# Fitting a minibinder to a helix and loop of a phage protein

The most distinctive residue of this site was an aspartate on a target helix, where a tyrosine, an arginine and a loop of the starting binder all converged. The target was a phage protein from Bacillota, possibly one domain of it, and the binder had 83 residues. All structures and outcomes here came from prediction rather than measurement, and real binding may differ.

Target sequence: MLKQKTVKINGKEFTIQRIPFKSYMDMIDRHSNKYGILMKSPYIEELFKHCVINPKIKMSDFDDDFETAGKLVNEIESFLQTKVNPSSSEKESKE

Starting binder: SIEPFEDPKMYLEARRIALMKIDVDPSEFLDWEAWEVREGSRVRYILILPYRDGNEIKEVKVVWDPEKDSSNVKVRVLKKLSQ

Folding the sequences together gives this model.
């Protein structure tokens, strides 16, 4: 139903999942101010909750490893921003 | 042709244009619609964005032509809340 992929970050594996386009935009809007500035902490918490399928994580799991959290956010955002095209999605090869 | 668009970049750009005219946080946005309108070689993006503004429900409509870097923004009141 929704596309998934597994990424490996600093020796740890994460299964991430796309969410519906409108749900993702609404998530960003929920945590933005009137200047369009995104409030990162609550946004990242919601992103992990809805887009990281395995393992089940929360932001506090990364209190000692900010680098992994940052890279995971980047992988999720890249996955959500990439258009799905059956013939071209395999050209990226990013994990 | 008229199709819903599902491009985050295009939604966020249309939202940025809307935010230049309205003075609310995006958390006040309601059930919006986003459309790609093709008429021959011309493509426009339309965001129809209802929102809460105090005791009113308003709508901002953005019509955006990225090739010409031009936009039209209109705001109207849809409903006044009695409270």
């Amino acid at each position: 139903m929704l596309k998934q992929k597994t990424v490996k970050i600093n020796g740890k594996e994460f299964t991430i999942q796309r969410i519906p386009f409108k749900s993702y935009m609404d998530m960003i809007d929920r945590h933005s101010n009137k200047y369009g500035i995104l409030m990162k902490s609550p946004y990242i918490e919601e992103l992990f909750k809805h887009c990281v399928i395995n393992p089940k994580i929360k932001m506090s799991d990364f209190d000692d490893d900010f680098e992994t959290a940052g890279k995971l956010v980047n992988e999720i955002e890249s996955f959500l921003q990439t258009k799905v095209n059956p013939s071209s999605s395999e050209k990226e090869s990013k994990e | 042709s008229i199709e819903p668009f599902e491009d985050p970049k295009m939604y966020l750009e249309a939202r940025r244009i809307a935010l230049m005219k309205i003075d609310v946080d995006p958390s006040e946005f309601l059930d919006w619609e986003a459309w790609e309108v093709r008429e021959g070689s011309r493509v426009r993006y339309i965001l129809i964005l209802p929102y809460r503004d105090g005791n009113e429900i308003k709508e901002v409509k953005v019509v955006w032509d990225p090739e010409k870097d031009s936009s039209n923004v209109k705001v109207r009141v849809l409903k006044k809340l009695s409270q």

That aspartate was target Asp29. Along the same helix lay the greasy side chains of Phe21 and Met25, and beyond it a loop carrying Ser32, Asn33 and Lys34. The binder met this surface with its first helix and the loops on either side.

## The helix face and its flanking lysines

The first trial changed binder Tyr11 to Ala. The tyrosine had rested on target Phe21, Met25 and Asp29 and hydrogen-bonded to the aspartate. The predicted interface was far worse than that of the starting design, and the binder had no reliable placement. A methyl group can neither cover that surface nor donate a hydrogen bond, so both losses probably mattered.

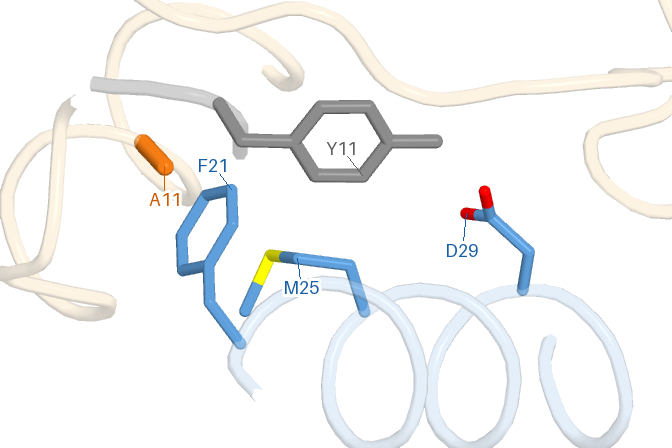
Tyr11 to Ala near target Phe21, Met25 and Asp29, with the old side chain gray, the new one orange and target residues blue. In every panel, a dashed line is a polar contact in that particular model; some don't hold up in repeat predictions, and the text doesn't count them.

Next came binder Asp7 to Ala, at a loop position that had formed a salt bridge with target Lys83. Honestly, the mutant looked like a big step backward in the prediction. The alanine only grazed target Phe21, which was apparently a poor substitute for a charge pair.

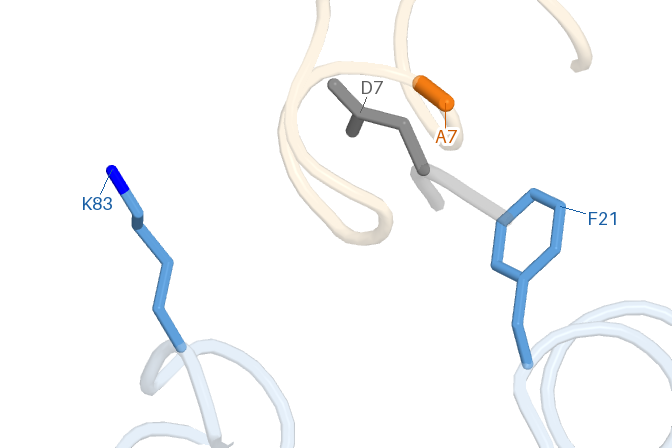
Asp7 to Ala near target Phe21 and Lys83.

At the other end of the site, binder Asp23 had paired with target Lys34, and the next replacement was Asp23 to Val. Swapped into the starting design, it was predicted to impair binding severely, and no convincing complex emerged. Valine offers a lysine no opposite charge, and its branching may also have strained the loop.

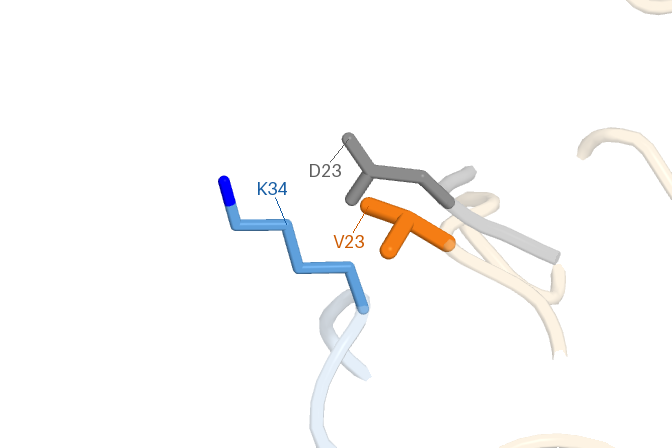
Asp23 to Val near target Lys34.

Binder Phe5 to Val was tried together with Arg15 to Phe. Phe5 had just brushed target Phe21, while Arg15 had made a salt bridge to target Asp29 and a hydrogen bond to Ser32. The computed interface was much poorer, with the binder's position uncertain. I suspect the arginine, since a phenyl ring can make neither polar interaction, but the pair was not separated.

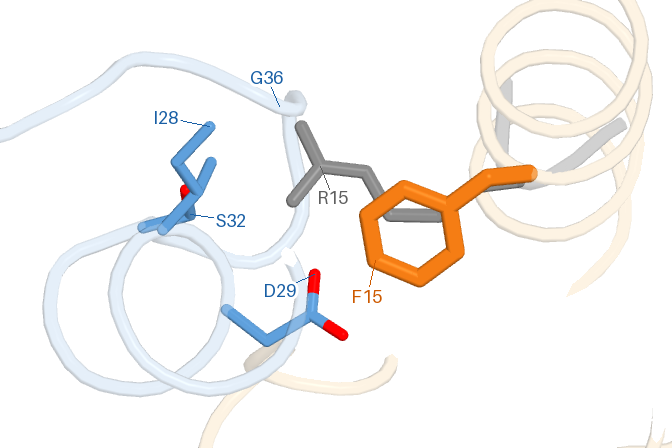
Arg15 to Phe, laid onto the earlier design's pose, near target Ile28, Asp29, Ser32 and Gly36.

Another trial combined binder Asp7 to Tyr with Pro8 to Leu, replacing the partner of target Lys83 and a proline that had sat against target Phe21 and Met25. This mutant looked like a major setback in the model, which could not place it with confidence. The missing carboxylate could have been enough, as the alanine had suggested, so this said little about leucine.

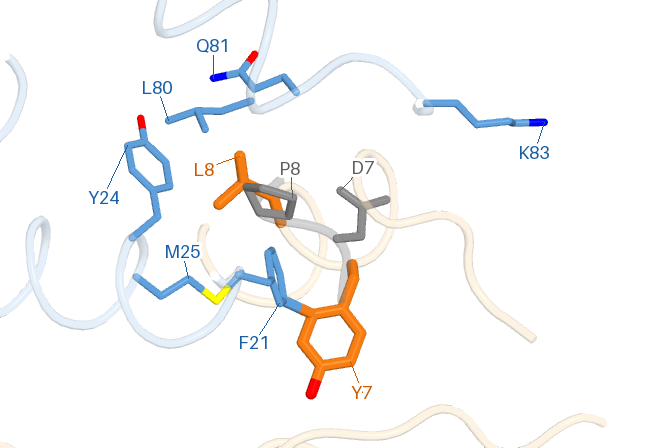
Asp7 to Tyr and Pro8 to Leu near target Phe21, Tyr24, Met25 and Lys83.

## The loop along the target helix

Binder Pro26 to Ser came with Trp32 to Tyr. The proline had lain against target Asp29, Ser32 and Asn33. The tryptophan had covered target Phe21, Lys22 and Met25, hydrogen-bonding to Asp26 and, through its backbone, to Lys22. Together the replacements were predicted to weaken binding greatly, leaving no dependable pose. A looser loop and a smaller aromatic ring were both plausible causes.

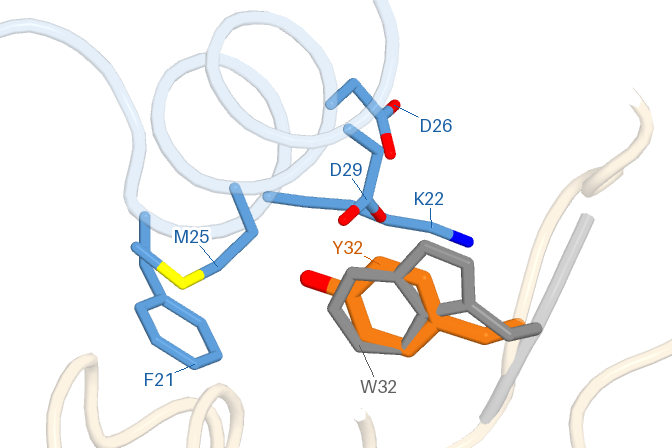
Trp32 to Tyr, laid onto the earlier design's pose, near target Phe21, Lys22, Met25 and Asp26.

Binder Asp25 to Ala replaced a residue that had touched target Asn33 and hydrogen-bonded to the backbone of Lys34. The predicted interface was better than that of the starting design, so this became the best design so far, and Ala25 was carried forward.

The alanine nestled against target Asn33 and Lys34, and binder Arg15 gained a hydrogen bond to the backbone of target Gly36. Meanwhile, binder Leu12 lost contact with target Met25, and binder Pro26 with target Asn33. A carboxylate is costly to strip of water, and a small neutral side chain may have let the two loops settle together more easily.

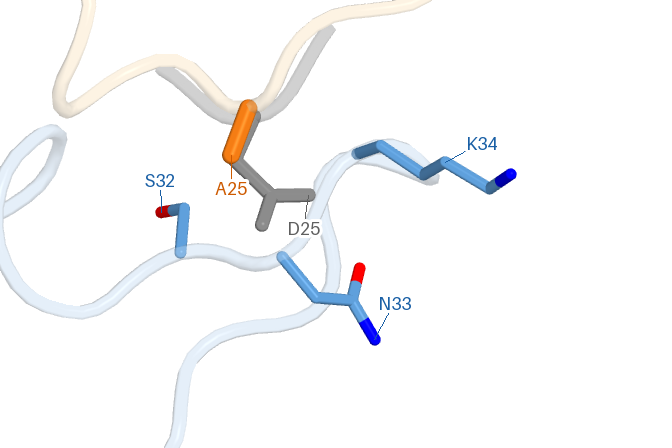
Asp25 to Ala near target Ser32, Asn33 and Lys34.

Binder Trp32 to Tyr then returned alongside Glu13 to Arg. Unlike the tryptophan on the target helix, the glutamate had made no lasting contact. Frankly, the modelled mutant looked like a long step backward, and it found no trustworthy placement. The tyrosine was common to both such pairings, hinting that the larger indole mattered, although the charge reversal could also have contributed.

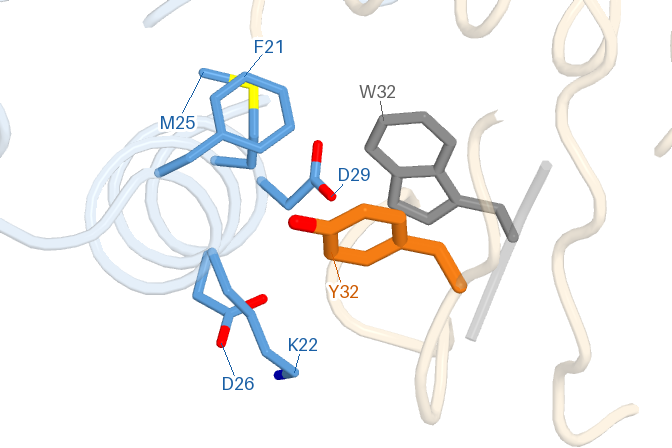
Trp32 to Tyr near target Phe21, Lys22, Met25 and Asp26.

Binder Ser27 to Arg altered a residue whose backbone had hydrogen-bonded to that of target Asp29. In the best design so far, this replacement sharply reduced predicted binding.

The arginine kept the backbone bond, leaned on target Arg30 and bonded to the backbone of target Ser32, while binder Pro8 reached target Tyr24. But binder Arg15 lost its bond to target Ser32, binder Ala25 left target Asn33, and binder Phe29 left target Asp29. The long side chain seemed to have bought its contacts at its neighbors' expense, and it also put like charges side by side.

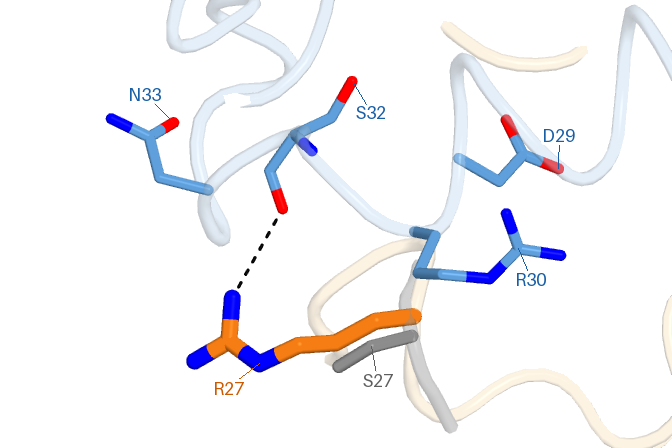
Ser27 to Arg near target Asp29, Arg30, Ser32 and Asn33.

## The binder's first helix and the rim of the site

Binder Arg16 to Glu reversed a charge that had no steady partner on the target. The computed interface was worse than that of the best design so far. The glutamate made no steady contact either, so the contacts did not explain the result.

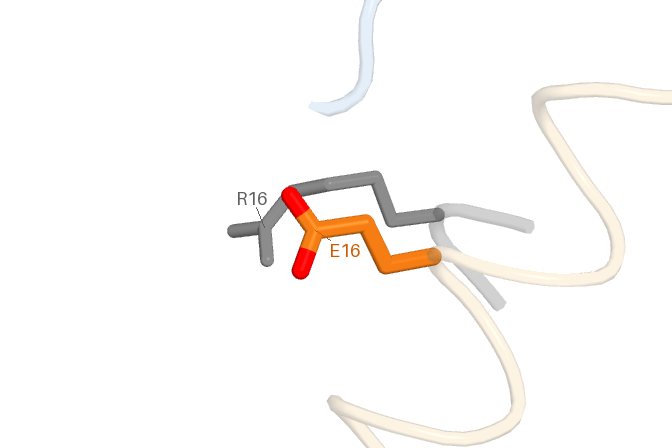
Arg16 to Glu, with no target residue close enough to be drawn.

Binder Arg15 to Ala was paired with Leu19 to Trp. The arginine had linked target Asp29, Ser32 and Gly36, and the leucine had skimmed target Lys34, Tyr35 and Gly36. In the prediction this looked like a serious step backward, with no well-defined complex. Alanine could not supply the polar links, and tryptophan may have crowded the target loop.

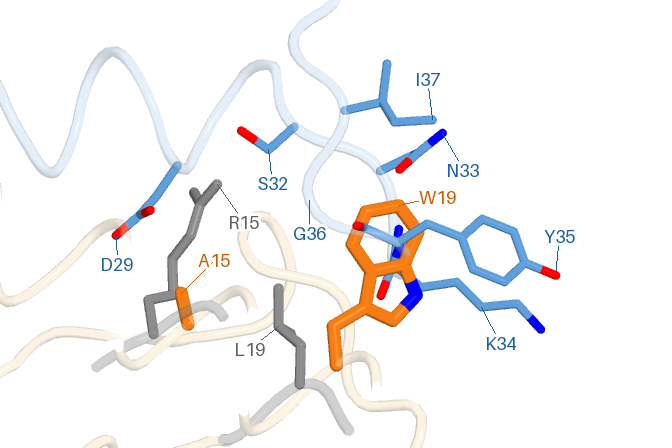
Arg15 to Ala and Leu19 to Trp, laid onto the earlier design's pose, near target Asp29, Ser32, Lys34, Tyr35 and Gly36.

Binder Glu6 to Lys and Trp32 to Phe changed two residues that had both touched target Phe21, the tryptophan also bonding to target Asp26. They were expected to impair binding badly, and the binder's placement became unreliable. Phenylalanine is smaller than tryptophan and lacks its ring NH, while the lysine may have disturbed the nearby charge pairing.

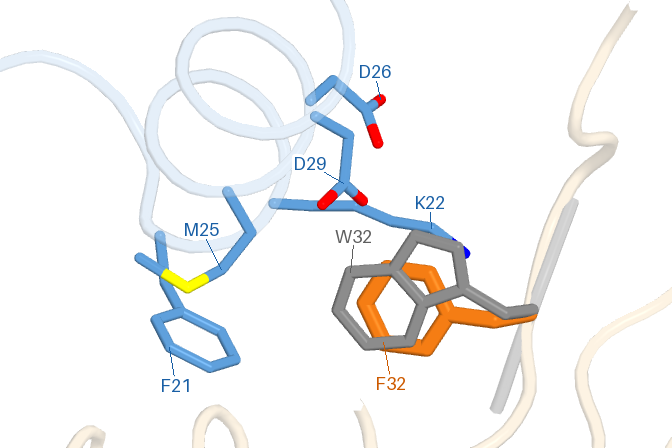
Trp32 to Phe, laid onto the earlier design's pose, near target Phe21, Lys22, Met25 and Asp26.

Binder Glu6 to Tyr and Asp23 to Glu replaced the residues facing target Phe21 and Lys34, respectively. The predicted interface fell far below that of the best design so far, without a credible pose. Glutamate kept the charge, so its extra length may have been a problem, but the tyrosine could equally have been responsible.

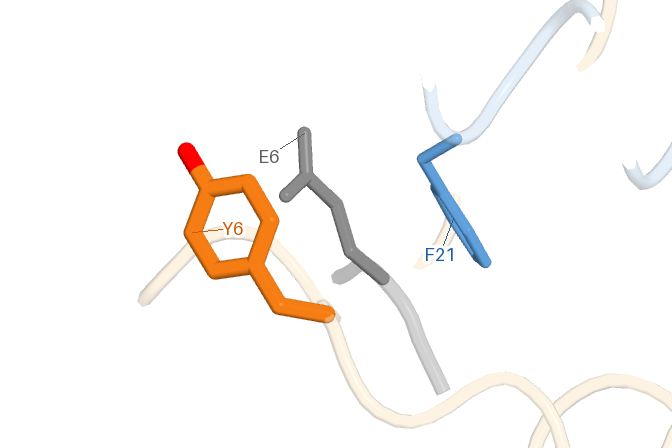
Glu6 to Tyr near target Phe21.

Binder Val24 to Asp was tried alone, where the valine had made only glancing contact with target Lys34. Honestly, the computed mutant looked much worse, and it did not dock convincingly. So light a contact hardly explained that. Perhaps the valine supported the binder's own loop in a way a charged residue could not.

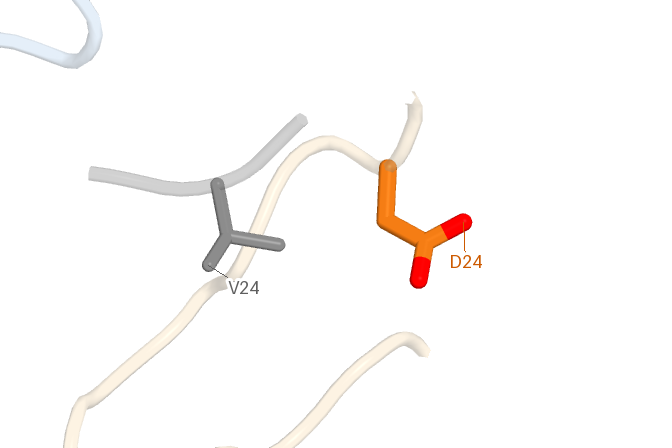
Val24 to Asp, laid onto the earlier design's pose, with no target residue close enough to be drawn.

## Around target Phe21 and Asp29

Binder Phe5 to Ile and Arg15 to Leu revisited the light touch on target Phe21 and the polar links to target Asp29, Ser32 and Gly36. Swapped in together, they were predicted to damage binding heavily, and no clear arrangement remained. Leucine, like phenylalanine and alanine before it, could not pair with the aspartate, though Arg15 was never replaced alone.

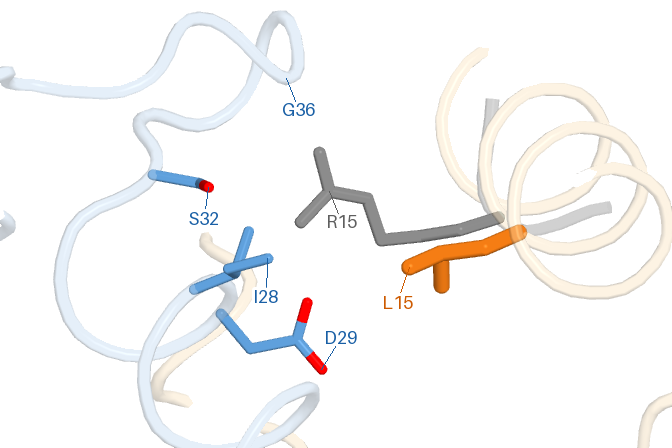
Arg15 to Leu, laid onto the earlier design's pose, near target Ile28, Asp29, Ser32 and Gly36.

Binder Tyr11 to Arg came with Val24 to Ala. In this design the tyrosine had lain on target Met25 and Asp29, bonding to the latter, and the valine had brushed target Lys34. The modelled interface was far poorer, and the pose was uncertain. Arginine could in principle pair with the aspartate but probably covered the methionine less well than a ring. Trimming the valine may have added to the cost.

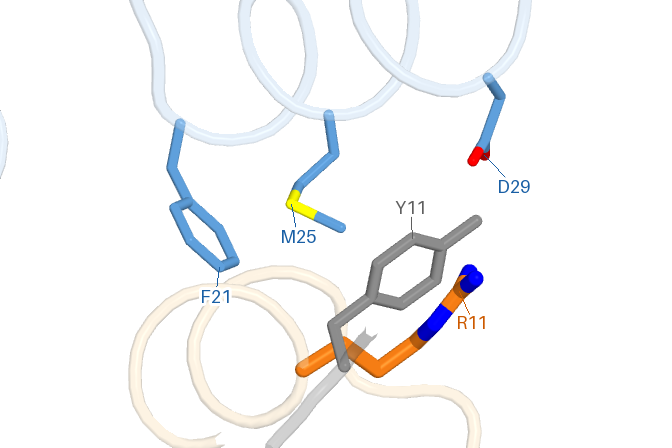
Tyr11 to Arg near target Phe21, Met25 and Asp29.

Binder Phe5 to Leu was combined with Pro26 to Ser. The phenylalanine had grazed target Phe21, and the proline had rested on target Asp29 and Ser32. The mutant looked like a large step backward in the prediction.

Leu5 still brushed target Phe21, and binder Leu12 regained contact with target Met25. Ser26 touched target Asp29 and bonded to its backbone but no longer lay against Ser32. The new bond may not have repaid the loss of proline's rigidity, though the leucine's share was unknown.

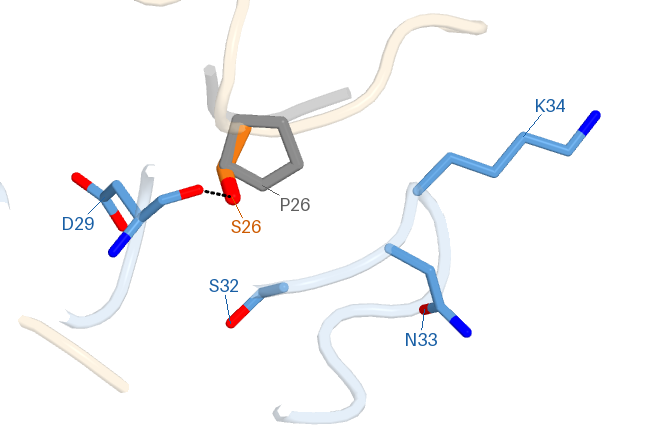
Pro26 to Ser near target Asp29, Ser32, Asn33 and Lys34.

Binder Pro8 to Val was paired with Ala14 to Leu. The proline had sat on target Phe21 and Met25, and the alanine had made no steady contact. Swapped into the best design so far, the pair was predicted to boost binding, and both replacements were kept.

Val8 held the proline's contacts and also reached target Tyr24 and Gln81. Binder Asp7 now lay against target Lys83, regaining a salt bridge that had lapsed in the preceding design. Leu14 made no steady contact. The branched valine probably filled this mostly greasy patch better, but leucine may have helped from within the binder, and neither was tested alone.

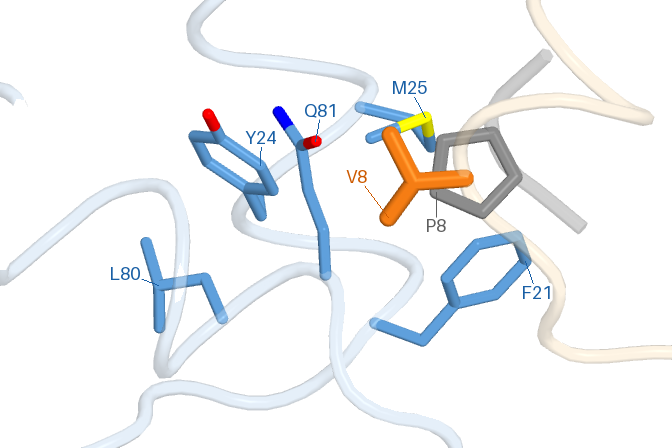
Pro8 to Val near target Phe21, Tyr24, Met25 and Gln81.

## The whole interface

The best design overall carried Pro8 to Val, Ala14 to Leu and Asp25 to Ala. Its predicted interface was confident and far better than that of the starting design.

Final binder: SIEPFEDVKMYLELRRIALMKIDVAPSEFLDWEAWEVREGSRVRYILILPYRDGNEIKEVKVVWDPEKDSSNVKVRVLKKLSQ

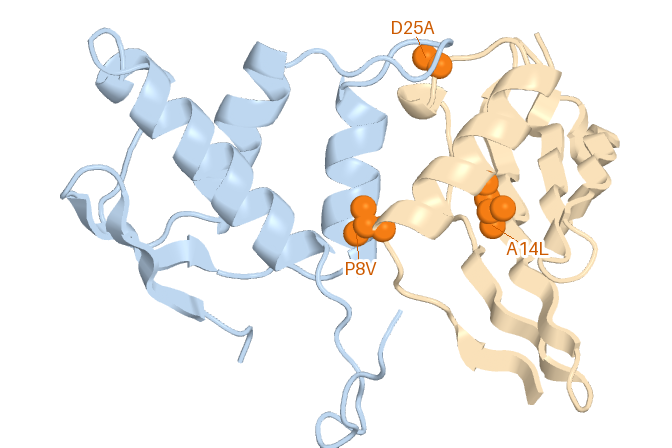
The final complex, with the target pale blue, the binder pale orange and the side chains that differ from the start as orange spheres.

## What this target wants from a binder

The predictions favored a polar center framed by hydrophobic packing. Binder Tyr11 supplied a ring for target Met25 and a hydroxyl for Asp29, while binder Arg15 tied that aspartate to the adjoining target loop. Over target Phe21 and Met25, the favored arrangement had a compact hydrophobic residue at binder position 8 and a tryptophan at 32, which also bonded to target Asp26. The evidence for Val8, Arg15 and Trp32 came only from paired replacements.

At the edges, the predictions favored carboxylates facing the target's lysines: binder Asp7 for Lys83 and Asp23 for Lys34. Binder Asp31 paired with target Lys22 but was never varied. The binder's loop did best with valine at 24, a small neutral alanine at 25, proline at 26 and a small serine at 27.

The computed outcomes argued against removing those charge pairs, shrinking the central aromatics, or putting an acid at binder position 16 or 24 or an arginine at 27. They also showed that a new contact was no guarantee of better predicted binding, particularly when neighboring residues lost theirs.